Nanobody design against a Synechococcus tetratricopeptide repeat protein

Our target is a tetratricopeptide repeat family protein from Synechococcus, or possibly one domain of it. The site is mostly helical, with some loop residues, and offers both hydrophobic and charged side chains. Our binder is a nanobody of 112 residues, numbered sequentially along the chain rather than by an antibody scheme. All the structures and binding effects here come from computation, not measurement.

Here is the target: MGKGQLTKAIGVGMGLVILSACRSSHLEADSCLADVEANALDRALQRCNRVVKAHPQDPRPRNDRFLLHTLLQNKQAACQDIAQAAALLQASGAKSHNDLRAEILVRADSCR

And here is the starting nanobody: EVQLVESGGGLVQAGGSLRLSCVASGITLSTAIMAWYRQPPGNERDWVATIHGDIIVYADSVKGRFTVSRDNAKNTLYLQMNSLEPEDTATYYCWDYLRRIWGQGTLVTVSS

This is the structural model for those sequences.
């Protein structure tokens, strides 16, 4: 029984594992744009709707859905998503990467 | 590895025209989701246009003056800018949405 195997299991820490043991069979938060084809934007949108629902506190799927709505020329829905993504960043207080924060702020500004 | 290289920027008088190029390597532009952004001096990046397949969407501020096109044989994205105004002064960037990669930018200065 190698300590290396126990270290892997214990090294993650109980609180941080998020108990991925339940295997997230849901869509990953960054998966909205995984299969975007120009002739199937509605299908991409339906997939991203499910990702947003599965990750309501993560700004990333709403930021990605902004793009899908933009390509569909639905400015009102796009701007609703980016406003919420901006609010989620602000509420988190997290030191987000400059690229994600900058992307969301640029998109929100385009809605004014 | 994906690389995006912008060129074609320079100094131009108001009312003039410029054509910017974004040469891509490591991706196929015909299937990519690409954008032009610009960053005015001292300000945040602004969205200019997005292209995916045959779908092109423009920001209201450039509609009718700017045109995006793509040369698939050269794997190059273009931004034709006409009727330039001092407010168009900015560093212009191309962006790959799926890989989240910026080019280095090309500076456009529009003098009155």
């Amino acid at each position: 029984m190698g300590k290396g195997q126990l270290t892997k299991a214990i090294g993650v820490g109980m609180g941080l594992v998020i108990l991925s043991a339940c295997r997230s069979s849901h869509l990953e938060a960054d998966s909205c744009l995984a299969d975007v084809e120009a002739n199937a934007l509605d299908r991409a949108l339906q997939r991203c709707n499910r990702v947003v629902k599965a990750h309501p506190q993560d700004p990333r799927p709403r930021n990605d859905r902004f793009l899908l709505h933009t390509l569909l020329q639905n400015k009102q829905a796009a701007c609703q998503d980016i406003a919420q993504a901006a609010a989620l960043l602000q509420a988190s207080g997290a030191k987000s990467h400059n690229d994600l924060r900058a992307e969301i702020l640029v998109r929100a500004d385009s809605c004014r | 590895e994906v690389q995006l290289v912008e060129s074609g920027g320079g100094l131009v008088q108001a009312g003039g025209s410029l054509r910017l190029s974004c040469v891509a390597s490591g991706i196929t532009l015909s299937t990519a989701i690409m954008a032009w952004y610009r960053q005015p001096p001292g300000n945040e990046r602004d969205w200019v246009a997005t292209i995916h397949g045959d779908i092109i969407v423009y920001a209201d501020s450039v509609k009718g003056r700017f045109t995006v096109s793509r040369d698939n044989a050269k794997n190059t994205l273009y931004l034709q800018m006409n009727s330039l105004e001092p407010e168009d002064t900015a560093t212009y960037y191309c962006w790959d949405y799926l890989r989240r990669i910026w080019g280095q930018g090309t500076l456009v200065t529009v003098s009155s």

At the outset, binder CDR2 lies against target Val36, Ala38, Thr70 and Leu71, while CDR3 reaches target Leu33, Asp64, Leu67, Glu103 and Arg107. Each design changes the best nanobody so far, which we call the parent sequence, and is compared with it.

We begin with W95R in CDR3, where the tryptophan only brushes target Glu103. Predicted affinity falls, and the model cannot place the binder with confidence. Arginine beside glutamate sounds attractive, but that opportunity is evidently not enough here. We keep the parent sequence.

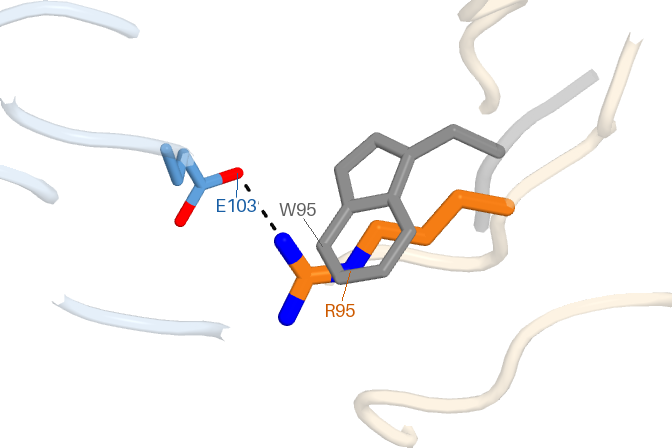
W95R beside target Glu103, with the old side chain gray, the new one orange and target residues blue. The close-ups each come from a single predicted structure, whose polar contacts are dashed; the description keeps to bonds found in a majority of the models.

Next is T50N in CDR2, where the threonine grazes target Leu67 and Leu71. This design is far less likely to bind, by the model, and has no reliable pose. Asparagine's polar amide may be a poor neighbour for leucines.

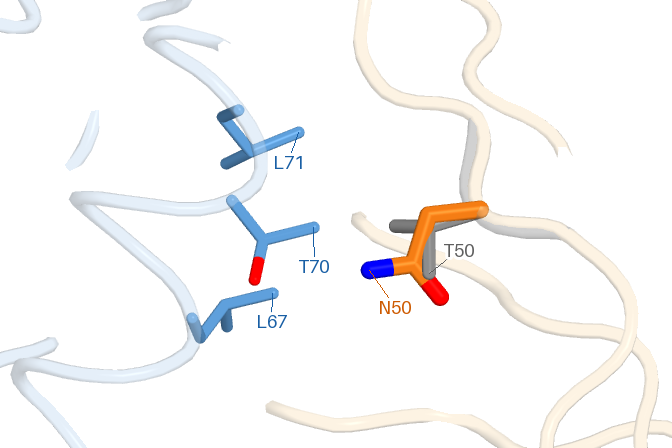
T50N laid onto the earlier design's pose, with target Leu67, Thr70 and Leu71.

Now take I55L/V57T/L98F. In CDR2, Ile55 lightly touches target Ala38, Leu41 and Leu71, and Val57 rests on target Thr70; in CDR3, Leu98 meets target Leu33. The modelled interface deteriorates sharply, leaving no dependable pose. Altered shape, added polarity or extra bulk could each disturb these contacts, and we cannot separate them.

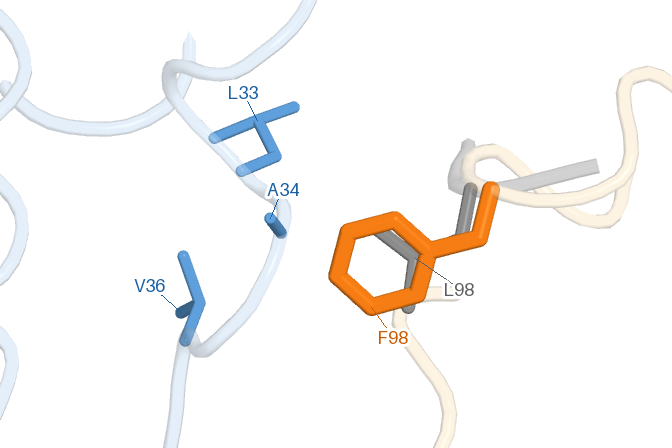
L98F with target Leu33, Ala34 and Val36.

T50V/L98V/R100K revisits binder Thr50, near the target leucines, and binder Leu98, on target Leu33. It also replaces the CDR3 arginine that forms salt bridges with target Asp64 and Glu103. Predicted affinity falls, and again the placement is uncertain. Valine has less reach than leucine, and lysine lacks arginine's broad hydrogen-bonding head, but no single change can be blamed.

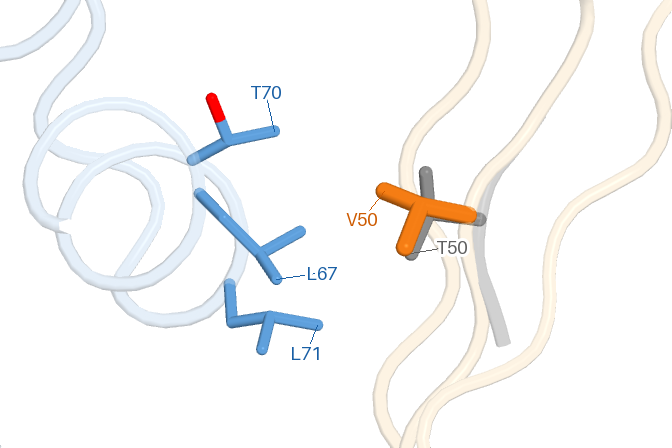
T50V with target Leu67, Thr70 and Leu71.

Then comes H52F/W95R. Binder His52, in CDR2, hydrogen-bonds to the backbone of target Val36 and Ala38 and lies against Ala38 and Leu71, while binder Trp95 skims target Glu103. Predicted affinity rises greatly, and this becomes the parent sequence.

Binder Phe52 gives up the hydrogen bonds but spreads across target Val36, Glu37, Ala38, Leu41 and Leu71, and binder Arg95 forms a salt bridge with target Glu103. Elsewhere, binder Ile33 loses target Val36, and binder Arg100 loses its bridge to target Asp64. Since W95R alone was unfavorable, the phenylalanine presumably matters, perhaps by seating the binder so that the arginine can pair. We have not seen H52F alone, however.

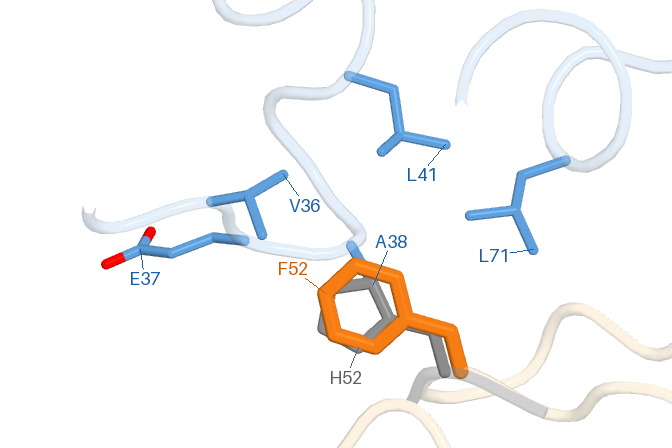
H52F with target Val36, Glu37, Ala38, Leu41 and Leu71.

F52V puts a small branched side chain in place of the ring covering that patch, from target Val36 to Leu71. The design is much less likely to bind, by the model, which finds no convincing pose. Valine is hydrophobic, but probably too short to span the patch.

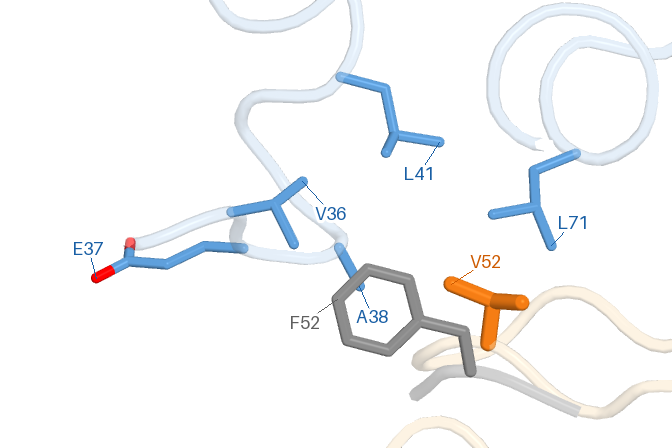
F52V laid onto the earlier design's pose, with target Val36, Glu37, Ala38, Leu41 and Leu71.

F52I/V57T replaces the same ring, together with the binder valine on target Thr70. Predicted affinity falls steeply, with no trustworthy pose. Isoleucine lacks a flat aromatic face, which may be the problem, though the new hydroxyl at binder position 57 could contribute.

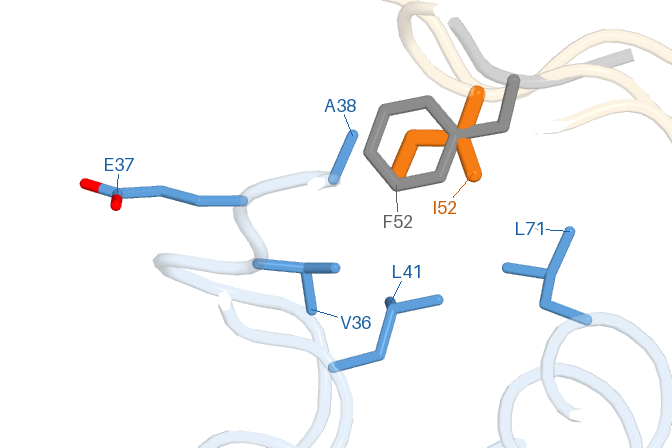
F52I with target Val36, Glu37, Ala38, Leu41 and Leu71.

Moving to CDR1, I33Y replaces an isoleucine that sits against target Leu67. Here the modelled interface deteriorates badly, and the binder's position becomes uncertain. Tyrosine may simply be too large for the space.

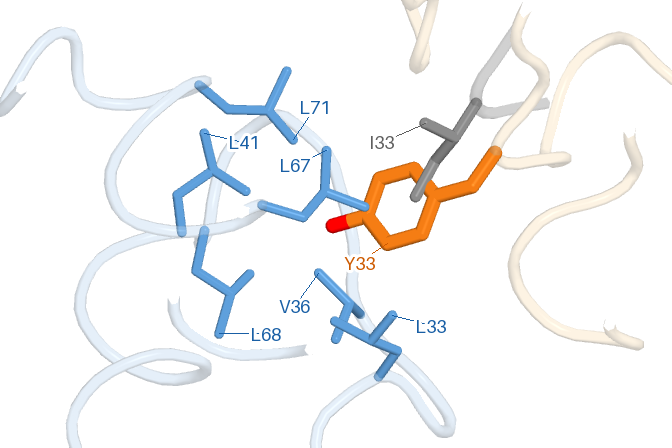
I33Y with target Leu33, Val36, Leu41, Leu67, Leu68 and Leu71.

Consider T50M/I55W/Y97D. Binder Thr50 has slight contact with target Leu67 and Leu71, and binder Ile55 now leans on Leu71. In CDR3, Tyr97 lies against target Leu67 and Arg107 and hydrogen-bonds to that arginine. The modelled interface improves, and we carry all three changes forward.

Binder Met50 presses against both leucines. Binder Trp55 covers target Ala38, Leu41, Leu71 and Leu72 and hydrogen-bonds to the Ala38 backbone, while binder Asp97 forms a salt bridge with target Arg107. Binder Val57 gains target Leu71, and binder Arg100 recovers target Asp64, although binder Arg95 now sits near the like charge of target Arg107. Broader hydrophobic cover and better charge pairing are both plausible reasons, but the credit belongs to the group.

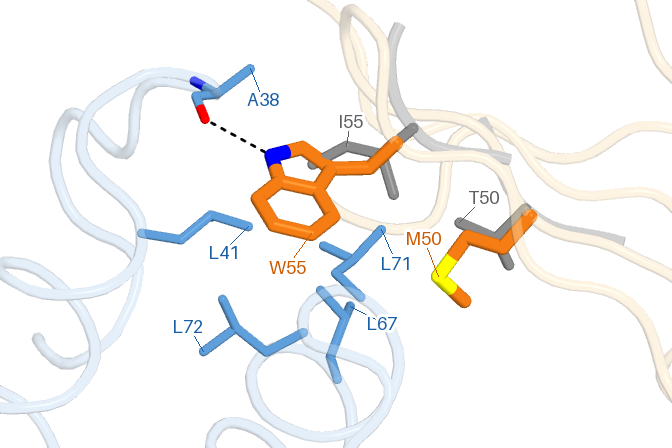
I55W and T50M with target Ala38, Leu41, Leu67, Leu71 and Leu72.

With F52L, we return to the phenylalanine lying across target Val36, Glu37, Ala38, Leu41 and Leu71. Predicted affinity drops a long way. The leucine keeps only target Leu71, and binder Asp97 ends up near the negative charge of target Glu103. As with valine and isoleucine, an aliphatic side chain seems unable to stand in for the ring.

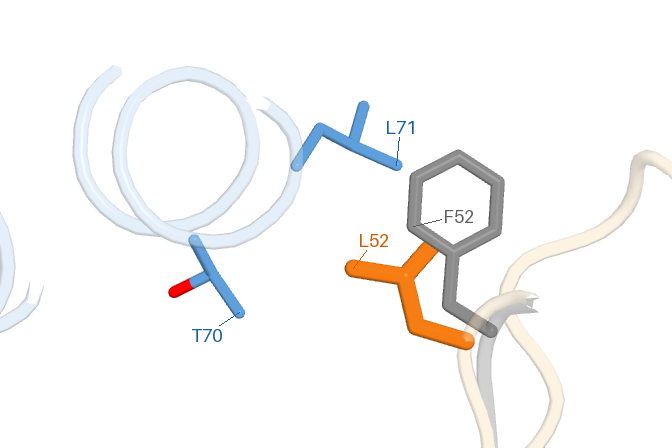
F52L with the old binder laid onto the new pose, showing target Thr70 and Leu71.

F52Y/W55T/I56R alters that ring, the binder tryptophan covering target Ala38 and the nearby leucines, and a CDR2 isoleucine that just reaches target Gln73. By the model, this design is less likely to bind. Binder Tyr52 retains most of the packing and hydrogen-bonds to the backbone of target Val36, Glu37 and Ala38. But binder Thr55 only grazes target Leu71, Arg56 finds no steady partner, and Val57 loses its hold on that leucine. The lost cover may outweigh the new hydrogen bonds, so tyrosine itself remains an open question.

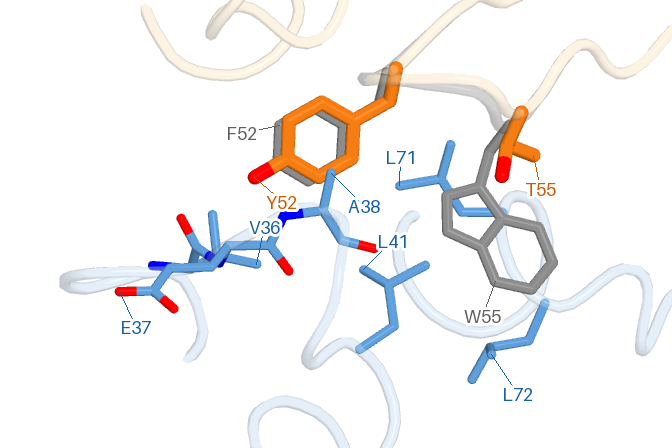
F52Y and W55T with target Val36, Glu37, Ala38, Leu41, Leu71 and Leu72.

G53Q adds a side chain to a CDR2 glycine in light contact with target Ala38. The modelled interface deteriorates severely. The glutamine merely brushes target Glu37, while binder Phe52 loses target Val36 and Ala38, and binder Trp55 loses its backbone hydrogen bond. A new salt bridge from binder Arg99 to target Glu37 does not compensate. Glycine probably lets the loop approach closely enough to seat its rings.

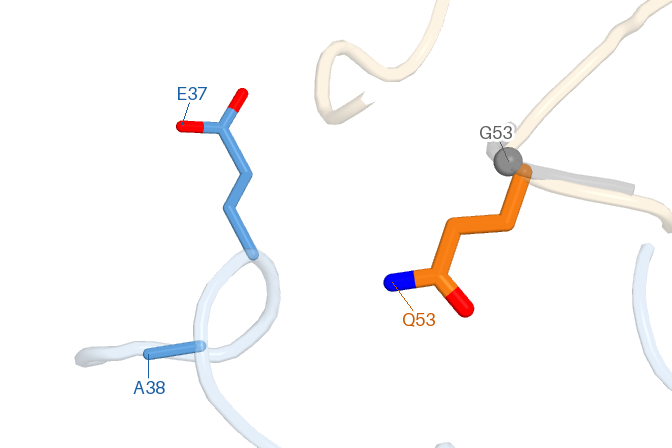
G53Q with target Glu37 and Ala38.

In CDR3, R95W/D97N/L98N replaces the residues that bridge to target Glu103 and Arg107, and the leucine on target Leu33. Predicted affinity falls heavily. Binder Trp95 has only glancing contact with that charged pair. Binder Asn97 touches target Leu67 and hydrogen-bonds to Arg107, but binder Asn98 has no stable contact, and Arg100 no longer packs against target Glu103. Losing charge pairing and a hydrophobic contact together is the likely cost.

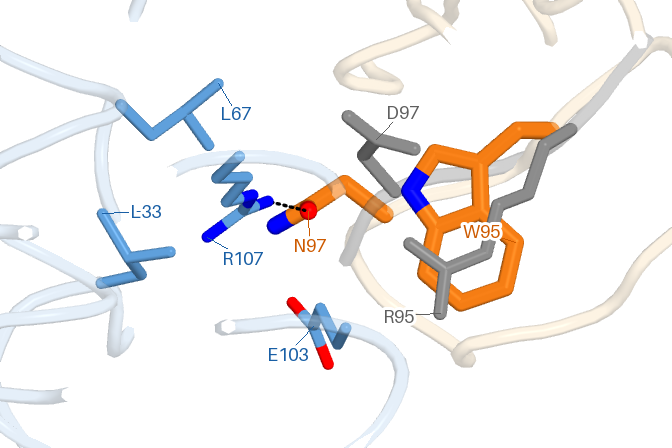
D97N and R95W with target Leu33, Leu67, Glu103 and Arg107.

M50T restores the original threonine where binder Met50 presses on target Leu67 and Leu71. This design is more likely to bind, by the model, and becomes the parent sequence. Threonine scarcely touches those leucines, so the contacts do not explain the gain. Perhaps its compact shape fits better, though size cannot be everything, given the asparagine result. Notice that a change can travel in a successful group without being the better choice.

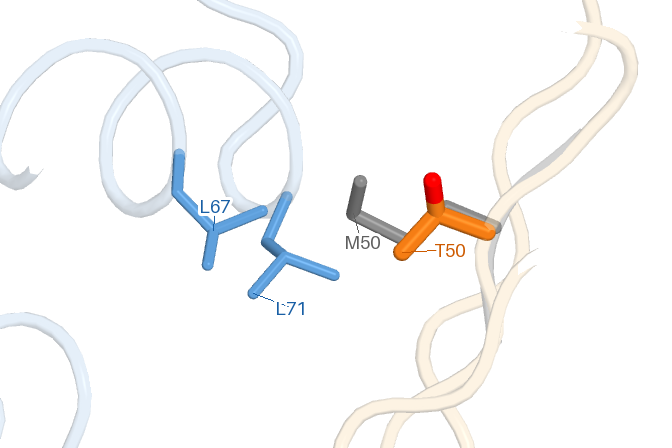
M50T with target Leu67 and Leu71.

L98I swaps the binder leucine on target Leu33 for its isomer. Predicted affinity is essentially unchanged, and we keep the parent sequence. Isoleucine lightly touches target Leu33 and Val36, suggesting some tolerance for a hydrophobic side chain of similar size.

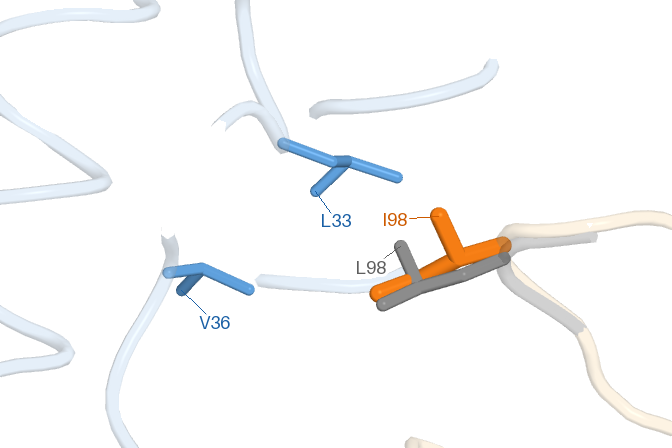
L98I with target Leu33 and Val36.

Next, W55I/I56L replaces the binder tryptophan on target Ala38, Leu41, Leu71 and Leu72, and its neighbour at the edge of target Gln73. The modelled interface is about as good as before, so the parent sequence stays. Binder Ile55 keeps all those partners but Leu72, without the hydrogen bond, and Leu56 still skims target Gln73. Binder Val57 loses target Leu71, and binder Asp97 loses its salt bridge. The contacts would suggest a cost, yet isoleucine apparently provides enough cover here.

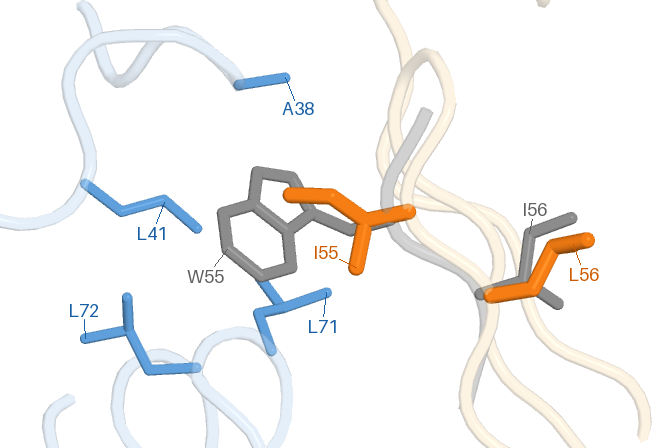
W55I and I56L with target Ala38, Leu41, Leu71 and Leu72.

W55I/D97F makes the same tryptophan change while replacing the binder aspartate paired with target Arg107. Predicted affinity falls sharply. Binder Ile55 again covers target Ala38, Leu41 and Leu71, and binder Phe97 settles on target Leu67. Binder Arg95 moves clear of target Arg107, but binder Arg100 stops packing against target Glu103. Since W55I was tolerated in the previous design, suspicion falls on D97F, which puts a neutral ring among charged groups.

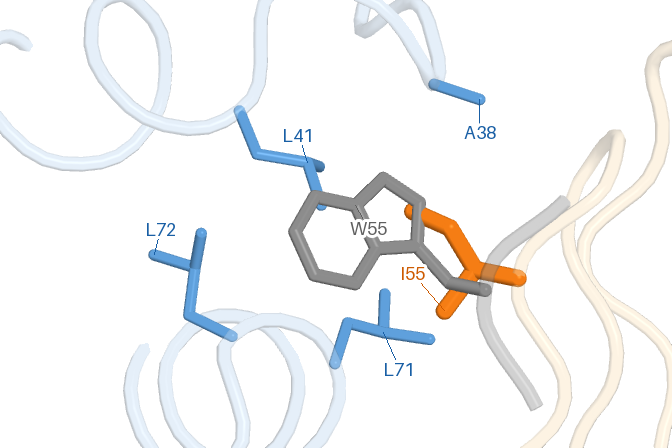
W55I with target Ala38, Leu41, Leu71 and Leu72.

S30E/W55I/D97Y replaces those same two residues, on the target's leucine patch and Arg107, plus a CDR1 serine with no steady contact. The result is far less likely to bind, by the model. Binder Glu30 finds no partner, Ile55 keeps only target Leu71, and Tyr97 lies on target Leu67 without a salt bridge. Binder Val57 and Arg100 also lose packing contacts. This fits a preference for aspartate over a ring at binder position 97, although that change is not isolated.

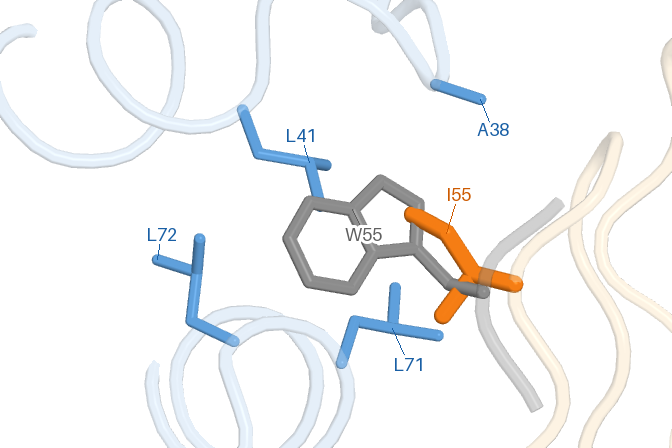
W55I with target Ala38, Leu41, Leu71 and Leu72.

T31S/R95W changes a CDR1 threonine with no steady contact, and the CDR3 arginine that pairs with target Glu103 while lying near Arg107. The modelled interface deteriorates. Binder Ser31 remains unengaged, and Trp95 only brushes target Glu103. Binder Asp97 gains contact with target Leu67 but approaches the like charge of Glu103. The lost arginine is the likelier cause, so its value seems to depend on context: unhelpful in the starting nanobody, useful in this one.

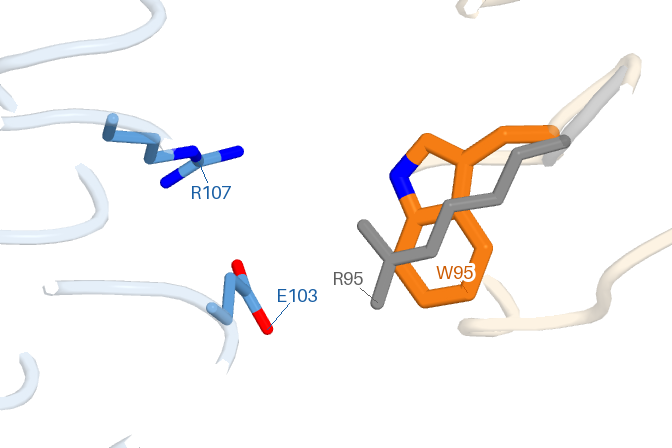
R95W with target Glu103 and Arg107.

The best design overall is the one produced by M50T, which differs from the start by H52F/I55W/W95R/Y97D. Its predicted affinity is far higher than the starting nanobody's, and its interface is modelled with confidence.

Here is its sequence: EVQLVESGGGLVQAGGSLRLSCVASGITLSTAIMAWYRQPPGNERDWVATIFGDWIVYADSVKGRFTVSRDNAKNTLYLQMNSLEPEDTATYYCRDDLRRIWGQGTLVTVSS

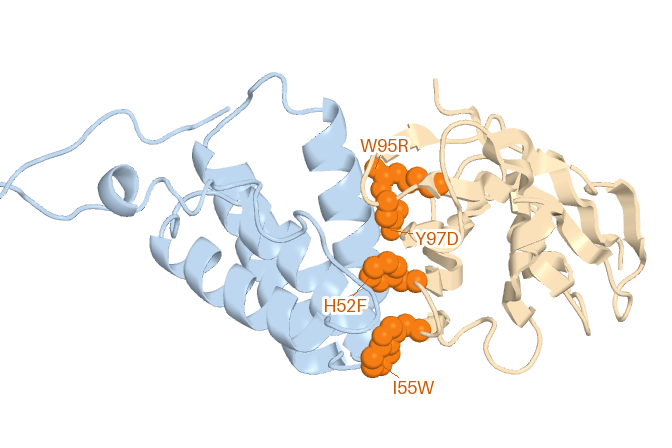
The whole final complex, with the target pale blue, the binder pale orange and side chains that differ from the start as orange spheres.

So what does this target want? Over its Val36, Glu37, Ala38, Leu41 and Leu71, the predictions favor phenylalanine at binder position 52, with glycine beside it at 53. They favor a substantial hydrophobic side chain at 55, either tryptophan or, at least alongside binder Leu56, isoleucine. Near target Leu67 they favor binder Ile33 and Thr50, and against target Leu33, leucine or isoleucine at binder position 98.

On the charged side, with that CDR2 in place, the predictions favor binder Arg95 facing target Glu103 and binder Asp97 facing target Arg107, while retaining binder Arg100 against target Asp64 and Glu103. Binder Val57 on target Thr70 and Leu71 also stays, as do the untested framework contacts: binder Tyr37, Trp47 and Asp60 with target Val106, Ser110 and Lys75, respectively.

In the binder, the predictions argue against aliphatic residues at 52, glutamine at 53, tyrosine at 33, asparagine or methionine at 50 and, less directly, rings at 95 and 97. What they favor is close hydrophobic cover from CDR2, working together with complementary charges from CDR3.